# Minibinder design against FliH

The target is the flagellar assembly protein FliH from Hyphomicrobiales.

Target sequence: MKTVPVALYLSRMDRMPGGPRLVEAGLAMAMNESIAGVSEQDCARRVAESLEHGMLEGRAAALQESEQLLAVERASFEERLAAERQRWIGEEAVPMRAAIVAGLGQISEQISSKVAEALKPVIIDAVRASMQATLADKLIQLMGADGTTQIEISGPADFVAGLCAQLPEHLNVVRGDAHDGVDVRVAVRDTELQTSIGAWISTLQHLGS

Starting binder: SLPDAISAIINLAIVLRKVLKSDALVIVYGKDGKEAKRKEKENAELPEEFKEAFQKMVEELKSLN

Modelled complex:
Amino acid sequence: MKTVPVALYLSRMDRMPGGPRLVEAGLAMAMNESIAGVSEQDCARRVAESLEHGMLEGRAAALQESEQLLAVERASFEERLAAERQRWIGEEAVPMRAAIVAGLGQISEQISSKVAEALKPVIIDAVRASMQATLADKLIQLMGADGTTQIEISGPADFVAGLCAQLPEHLNVVRGDAHDGVDVRVAVRDTELQTSIGAWISTLQHLGS
Amino acid sequence: SLPDAISAIINLAIVLRKVLKSDALVIVYGKDGKEAKRKEKENAELPEEFKEAFQKMVEELKSLN
């Protein structure tokens, strides 16, 4: 099976009879046939080579153009993808982040208030225990071995009981009149000792508001 | 910030412990010649250092996000 290039067909069409003179037809036909034989071979070969070269250049150009079109299309797709990410960030992610931050802020404020309120009774208990120990130490220091001078203690029953449990048994302790509040008073000789538990409670309530 | 809030709580605990060991917790009233001077007004209020530490803790807790 043989295929003849289009250029070869065109070469044969261009050499169809009808041009040369008749008196020269034999010579012209011989020359035309000889020239056409050599020229036709050379022309057919040159046309075939030119068509092959043009087809190769056409394929290379088409491949390059196709690669450029794919690159443009890929760049356009990436541009649209980047734009969709930016739209999502601005319209969905940012508002969602803002809502989360606001919610965490409200939770943080509630936690902050609850921590301070929970610490107040812990602080008051520590202060009460320390005042009780301090009163005991001051009474022991003040009285020494004195077991006859009366020590009058007034205040909340649980505080007074805890205080007395810390005092040596030789001390002459009596319960004073029941009276106000959370504080304890101790009267002995010319001295009066008082706790400041009420001041602590009042101040801590004020600081926490 | 959380680290600042923790530091404020720790500092409050340190200050509180210092105050609890102080002789200033108990108010002493006395009389002439045999007594310590009256300290009633100075000992009736919480130490300023404690009030500042507590307030600092509250502020740092409120600043958490």

All structures and outcomes here are computed predictions, and nothing has been measured.

## Step 1: R17S

Taken on its own, R17S appears binding-neutral in the prediction. Neither arginine nor serine at this spot in the binder's first helix keeps a steady contact with the target, which probably explains the indifference. The starting design remains the running best.

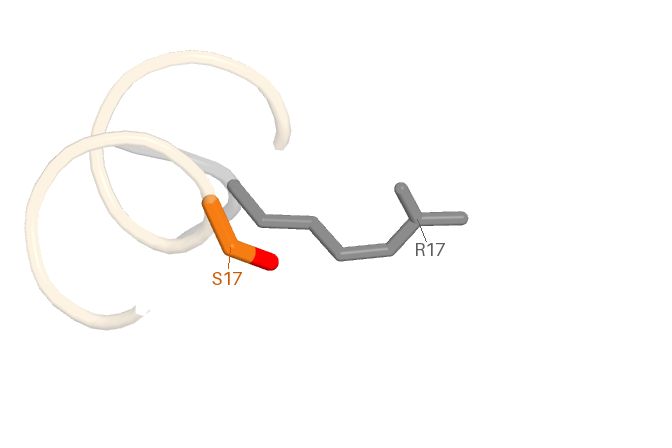
R17S, with no target residue near enough to draw; close-ups show the old side chain in gray, the new in orange and target residues in blue. The close-ups each come from a single predicted structure, whose polar contacts are dashed; the text counts only contacts that most of the models share.

## Step 2: D23E+G30S+K31Q

In our computational screen, D23E+G30S+K31Q is predicted to strengthen binding. Binder loop position 31 trades packing against target D190 for a backbone-to-backbone hydrogen bond with it, plausibly extending the pairing between the binder's strand and the target's. Positions 23 and 30 only graze target K138 and D190, respectively, before and after. No single swap can take the credit, and all three enter the running best.

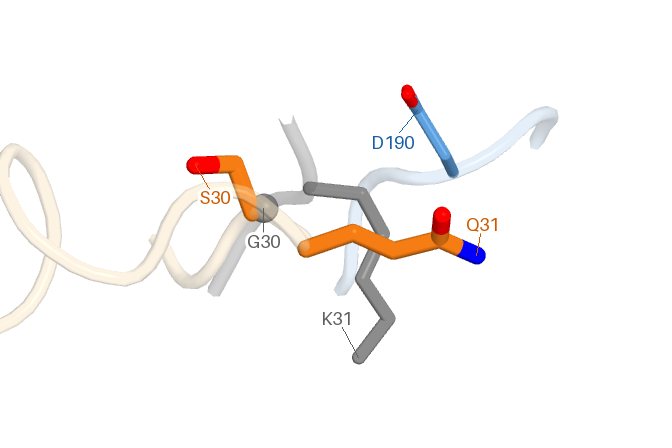
K31Q and G30S beside target D190.

## Step 3: S63K

For S63K, the predicted call is reduced binding. Neither residue at this position near the binder's C-terminus has a steady target contact, and binder E23 even gains a salt bridge with target K138. The contacts do not explain the loss, and S63 stays.

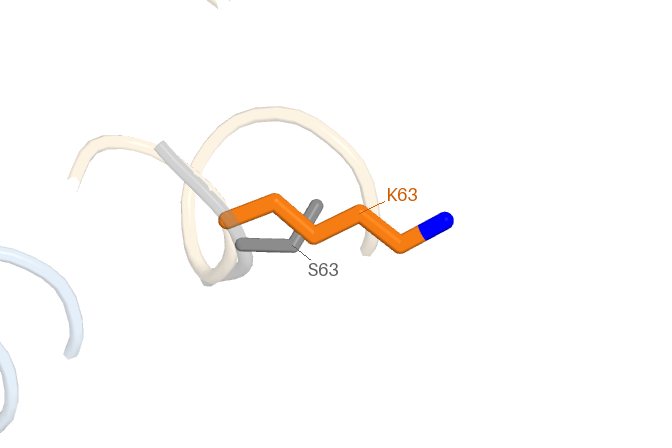
S63K, with no target residue within drawing range.

## Step 4: V19F

With V19F, modelled binding worsens. Valine in the binder's first helix packs against target W200, whereas phenylalanine finds no stable partner. The ring may be too large for the space the compact valine occupies. The swap is dropped.

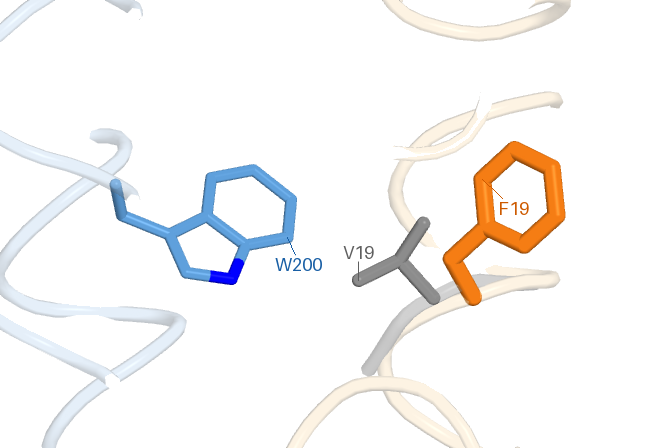
V19F next to target W200.

## Step 5: F54Y

The F54Y variant shows reduced predicted binding. F54, in the binder's second helix, lies against target A116, K120, I123, L204 and L207. Tyrosine keeps the last three but loses A116 and K120. Its hydroxyl probably shifts the ring within this largely nonpolar site, so F54 is retained.

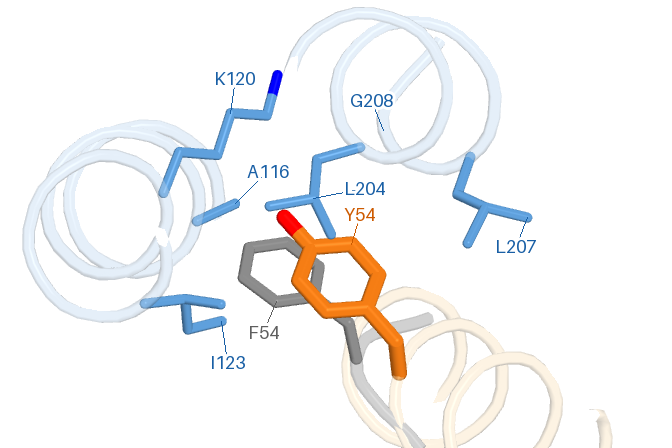
F54Y among target A116, K120, I123, L204, L207 and G208.

## Step 6: F50Q

By itself, F50Q appears to strongly disfavor binding in the model. F50, a helical turn from binder F54, packs against target I123, W200 and L204. With glutamine, the binder cannot be placed reliably. A polar amide is likely a poor substitute for a ring among these hydrophobic side chains, and the swap is discarded.

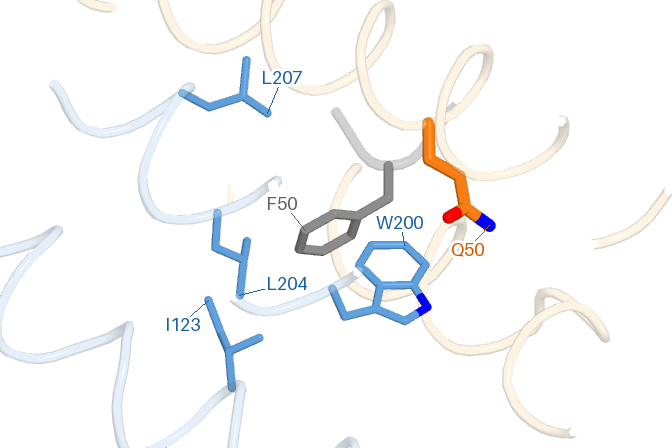
F50Q with target I123, W200, L204 and L207.

## Step 7: L20Y

L20Y is predicted to weaken binding greatly. Leucine in the binder's first helix rests on target A126, V127 and S130, while the tyrosine variant has no dependable bound structure. This stretch of target helix may lack room for a long, rigid side chain. L20 stays.

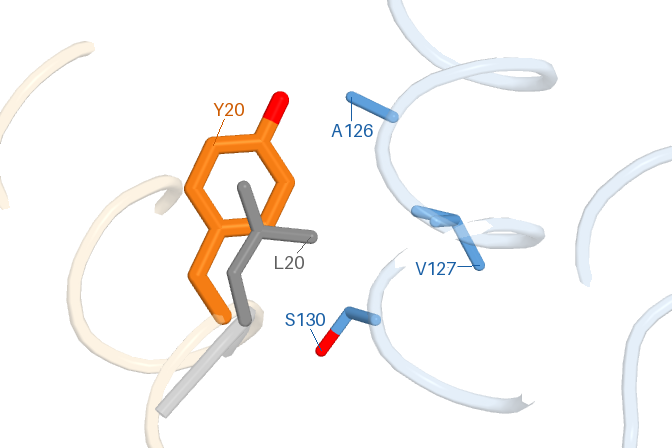
L20Y against target A126, V127 and S130.

## Step 8: L16Y

The predicted call on L16Y is sharply reduced binding. Binder L16 touches target I123, a residue also covered by binder F50 and F54. Tyrosine leaves the binding arrangement uncertain, perhaps because its bulk and polar tip disturb this hydrophobic cluster. The running best is unchanged.

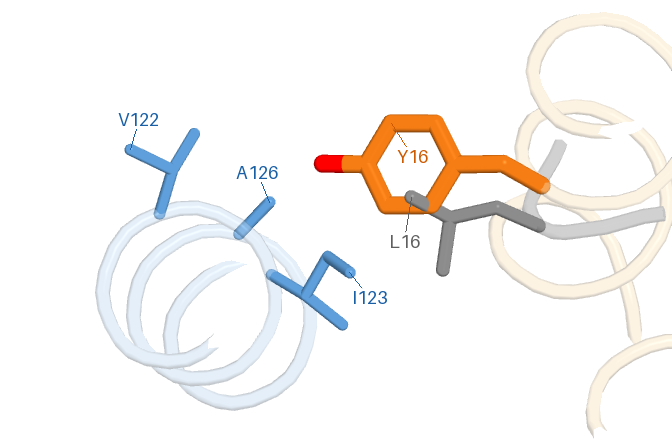
L16Y near target V122, I123 and A126.

## Step 9: Q55P

With Q55P, computed binding worsens. Glutamine in the binder's second helix hydrogen-bonds to the backbone of target G208. Proline packs on target L207 instead, and binder V58 loses contact with G208. Proline cannot donate that bond and tends to distort helices, either of which could contribute. Q55 is kept.

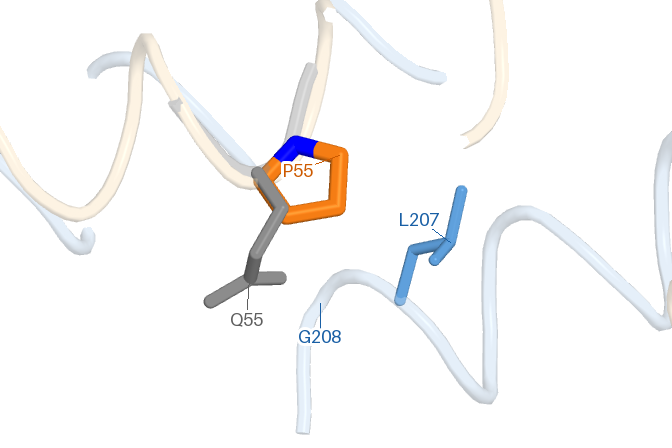
Q55P beside target L207 and G208.

## Step 10: L16N+V26L+S30E

The L16N+V26L+S30E variant shows greatly reduced predicted binding. Beforehand, binder L16 packs on target I123, V26 in the binder's strand meets target M131, T134 and L135, and binder S30 skims target D190. Afterward, no trustworthy complex emerges. Lost hydrophobic contact at 16, a changed shape at 26 and an acid near D190 are all possible causes. None of the swaps is kept.

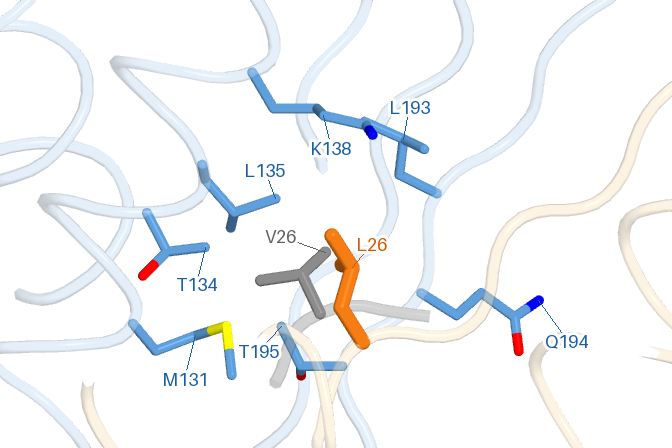
V26L with target M131, T134, L135, K138, L193, Q194 and T195.

## Step 11: V28T+Y29R+Q55E

Taken together, V28T+Y29R+Q55E appears to strongly disfavor binding in the prediction. On the binder's strand, threonine at 28 keeps valine's contact with target L193 but loses target K138. Arginine at 29 preserves the backbone pairing with target E192, replacing tyrosine's packing with a salt bridge to E192 and a hydrogen bond to target Q194. Binder E55 touches target L207 but lacks glutamine's bond to target G208. The new polar contacts apparently fail to offset the losses, and the set is dropped.

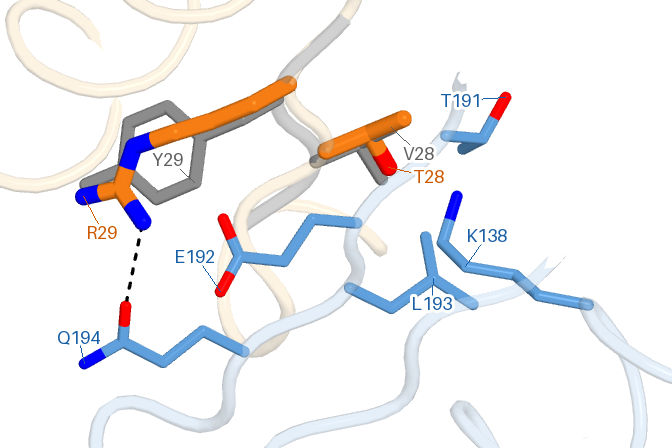
Y29R and V28T along target K138, T191, E192, L193 and Q194.

## Step 12: E23T

Our screen predicts that E23T greatly weakens binding. Glutamate in this binder loop only brushes target K138, and threonine has no lasting target contact. Nearby, binder L25 loses target S130 and binder V26 loses target M131. The penalty is large for so faint a contact, suggesting that the loop's shape matters as well as a charge complementary to K138. E23 stays.

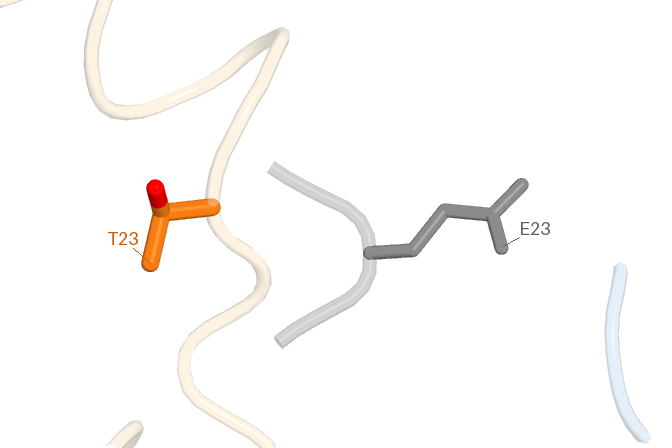
E23T, with the old binder overlaid on the new pose and no target residue near enough to draw.

## Step 13: L25G

For L25G, the predicted call is enhanced binding. Leucine, just before the binder's strand, packs on target S130 and M131. Glycine gives up that packing and hydrogen-bonds through its backbone to target S196, including backbone-to-backbone pairing. Binder E23 settles against target T134 and K138, and binder L20 gains a backbone hydrogen bond to S130, although binder F50 loses target W200. Glycine's small size and flexibility probably let the loop sit closer. L25G joins the running best.

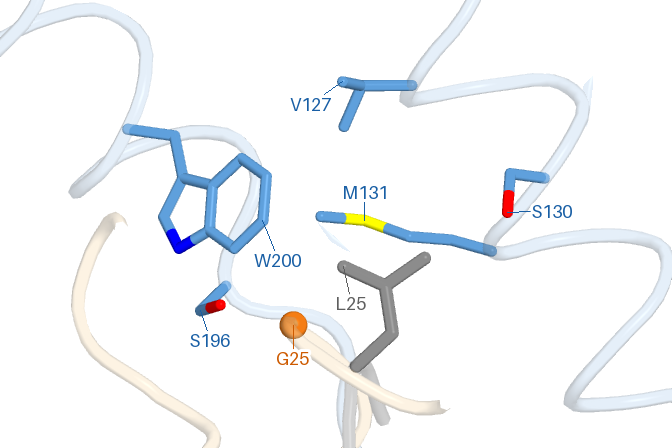
L25G amid target V127, S130, M131, S196 and W200.

## Step 14: L64A

With L64A, modelled binding holds about level. Leucine in the binder's tail packs on target I111, and alanine makes no regular contact. The salt bridge from binder K62 to target E109 also disappears, suggesting that these peripheral contacts contribute little. The running best keeps L64.

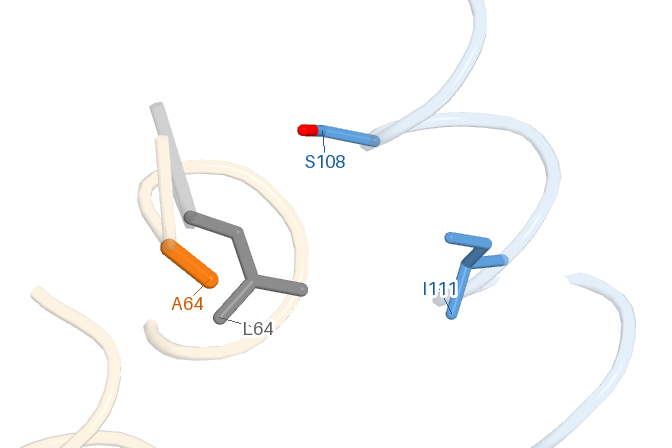
L64A near target S108 and I111.

## Step 15: L20F+E23Y+L61F

The L20F+E23Y+L61F variant shows much weaker predicted binding. Binder F20 still covers target A126, V127 and S130 but loses the backbone hydrogen bond to S130. Binder Y23 keeps target T134 while giving up glutamate's packing and salt bridge with target K138. Binder F61 adds target I111 to leucine's contacts with S112 and V115. Binder V26 and V28 also lose K138, so disruption around that lysine may matter, though the swaps cannot be separated. All are discarded.

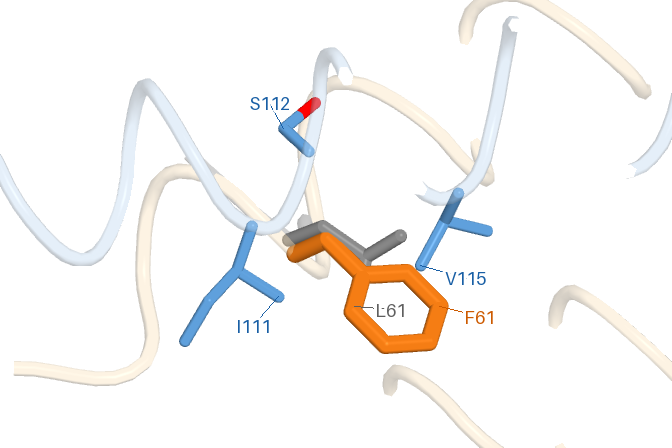
L61F against target I111, S112 and V115.

## Step 16: S22Y+I27K+L61I

As a group, S22Y+I27K+L61I appears to strongly disfavor binding in the model. Binder loop position 22 loses its faint contact with target S130 and T134. Binder K27 preserves the backbone bond to target Q194, and binder I61 adds target I111 while keeping S112 and V115. These modest changes do not account well for the drop, although lysine may support the strand less well than isoleucine. The running best stands.

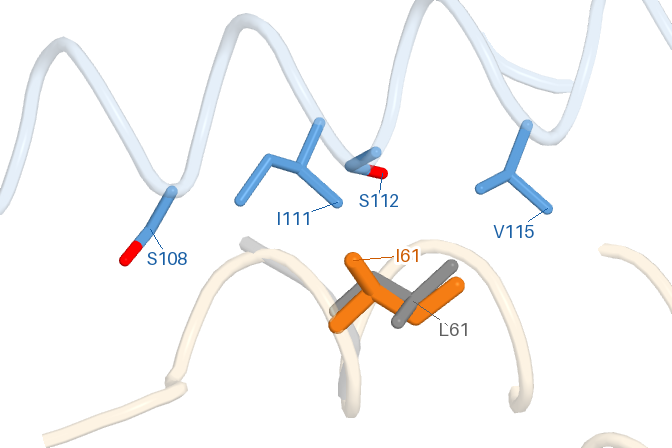
L61I with target S108, I111, S112 and V115.

## Step 17: P47M

In the screen, P47M is predicted to strengthen binding. Proline, early in the binder's second helix, touches only target W200, whereas methionine reaches both A199 and W200. Binder F50 regains W200, binder V26 gains target L193, and binder N43 hydrogen-bonds to target S196, while a few other contacts lapse. The longer, flexible hydrophobic side chain likely covers this patch more fully. P47M is carried into the running best.

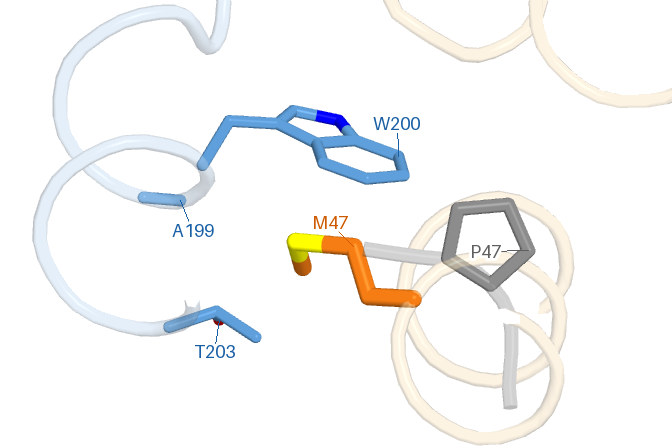
P47M beside target A199, W200 and T203.

## Step 18: S22Q+G25L+V26L

The predicted call on S22Q+G25L+V26L is greatly reduced binding. Binder position 22 loses its light touch on target T134, and leucine at 25 forfeits glycine's bonds to target S196. Binder V26 packs on target M131, T134, L135 and L193, but L26 merely grazes M131, Q194 and T195. Restoring leucine at 25 reverses an earlier gain and probably contributes, though any of the swaps could add to the loss. The set is not kept.

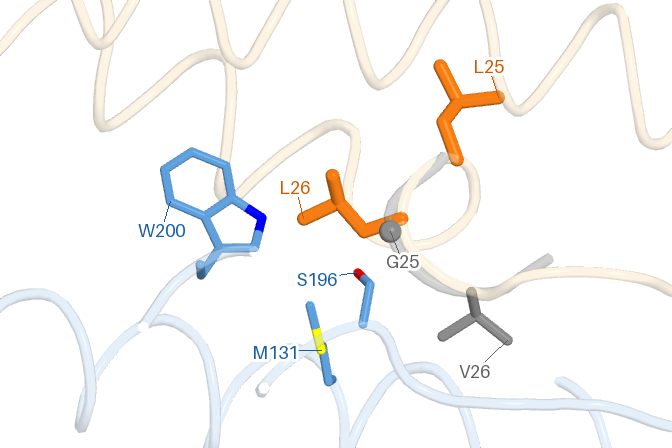
V26L and G25L near target M131, S196 and W200, with the old binder overlaid on the new pose.

## Overall best

The best design comes from step 17 and carries D23E+L25G+G30S+K31Q+P47M. Its interface is modelled with confidence, and it is predicted to bind far better than the starting design.

Final binder: SLPDAISAIINLAIVLRKVLKSEAGVIVYSQDGKEAKRKEKENAELMEEFKEAFQKMVEELKSLN

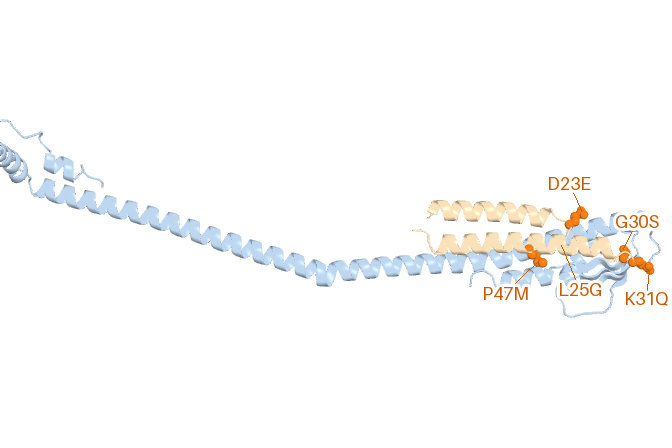
The final complex, with the target in pale blue, the binder in pale orange and side chains changed from the start as orange spheres.

## What the target favors

The predictions favor well-fitted hydrophobic side chains against the target's helices. Binder F50 and F54 cover the surface around target I123, W200 and L207, and M47 extends that coverage to A199. Aliphatic residues suit binder positions 16, 19 and 20, while binder M57 and L61 meet target V115.

Along the target's E192 to S196 stretch, the models favor backbone pairing from binder positions 25, 27 and 29. Glycine is preferred to leucine at 25. Valines at binder 26 and 28 supply side-chain packing, though they were only ever replaced alongside other swaps. Glutamate at binder 23 complements target K138.

The predictions argue against the aromatic swaps tried at binder 16, 19 and 20, glutamine at 50, tyrosine at 54, threonine at 23, proline at 55 and, for unclear reasons, lysine at 63. Binder positions 17 and 64 appear to tolerate smaller residues.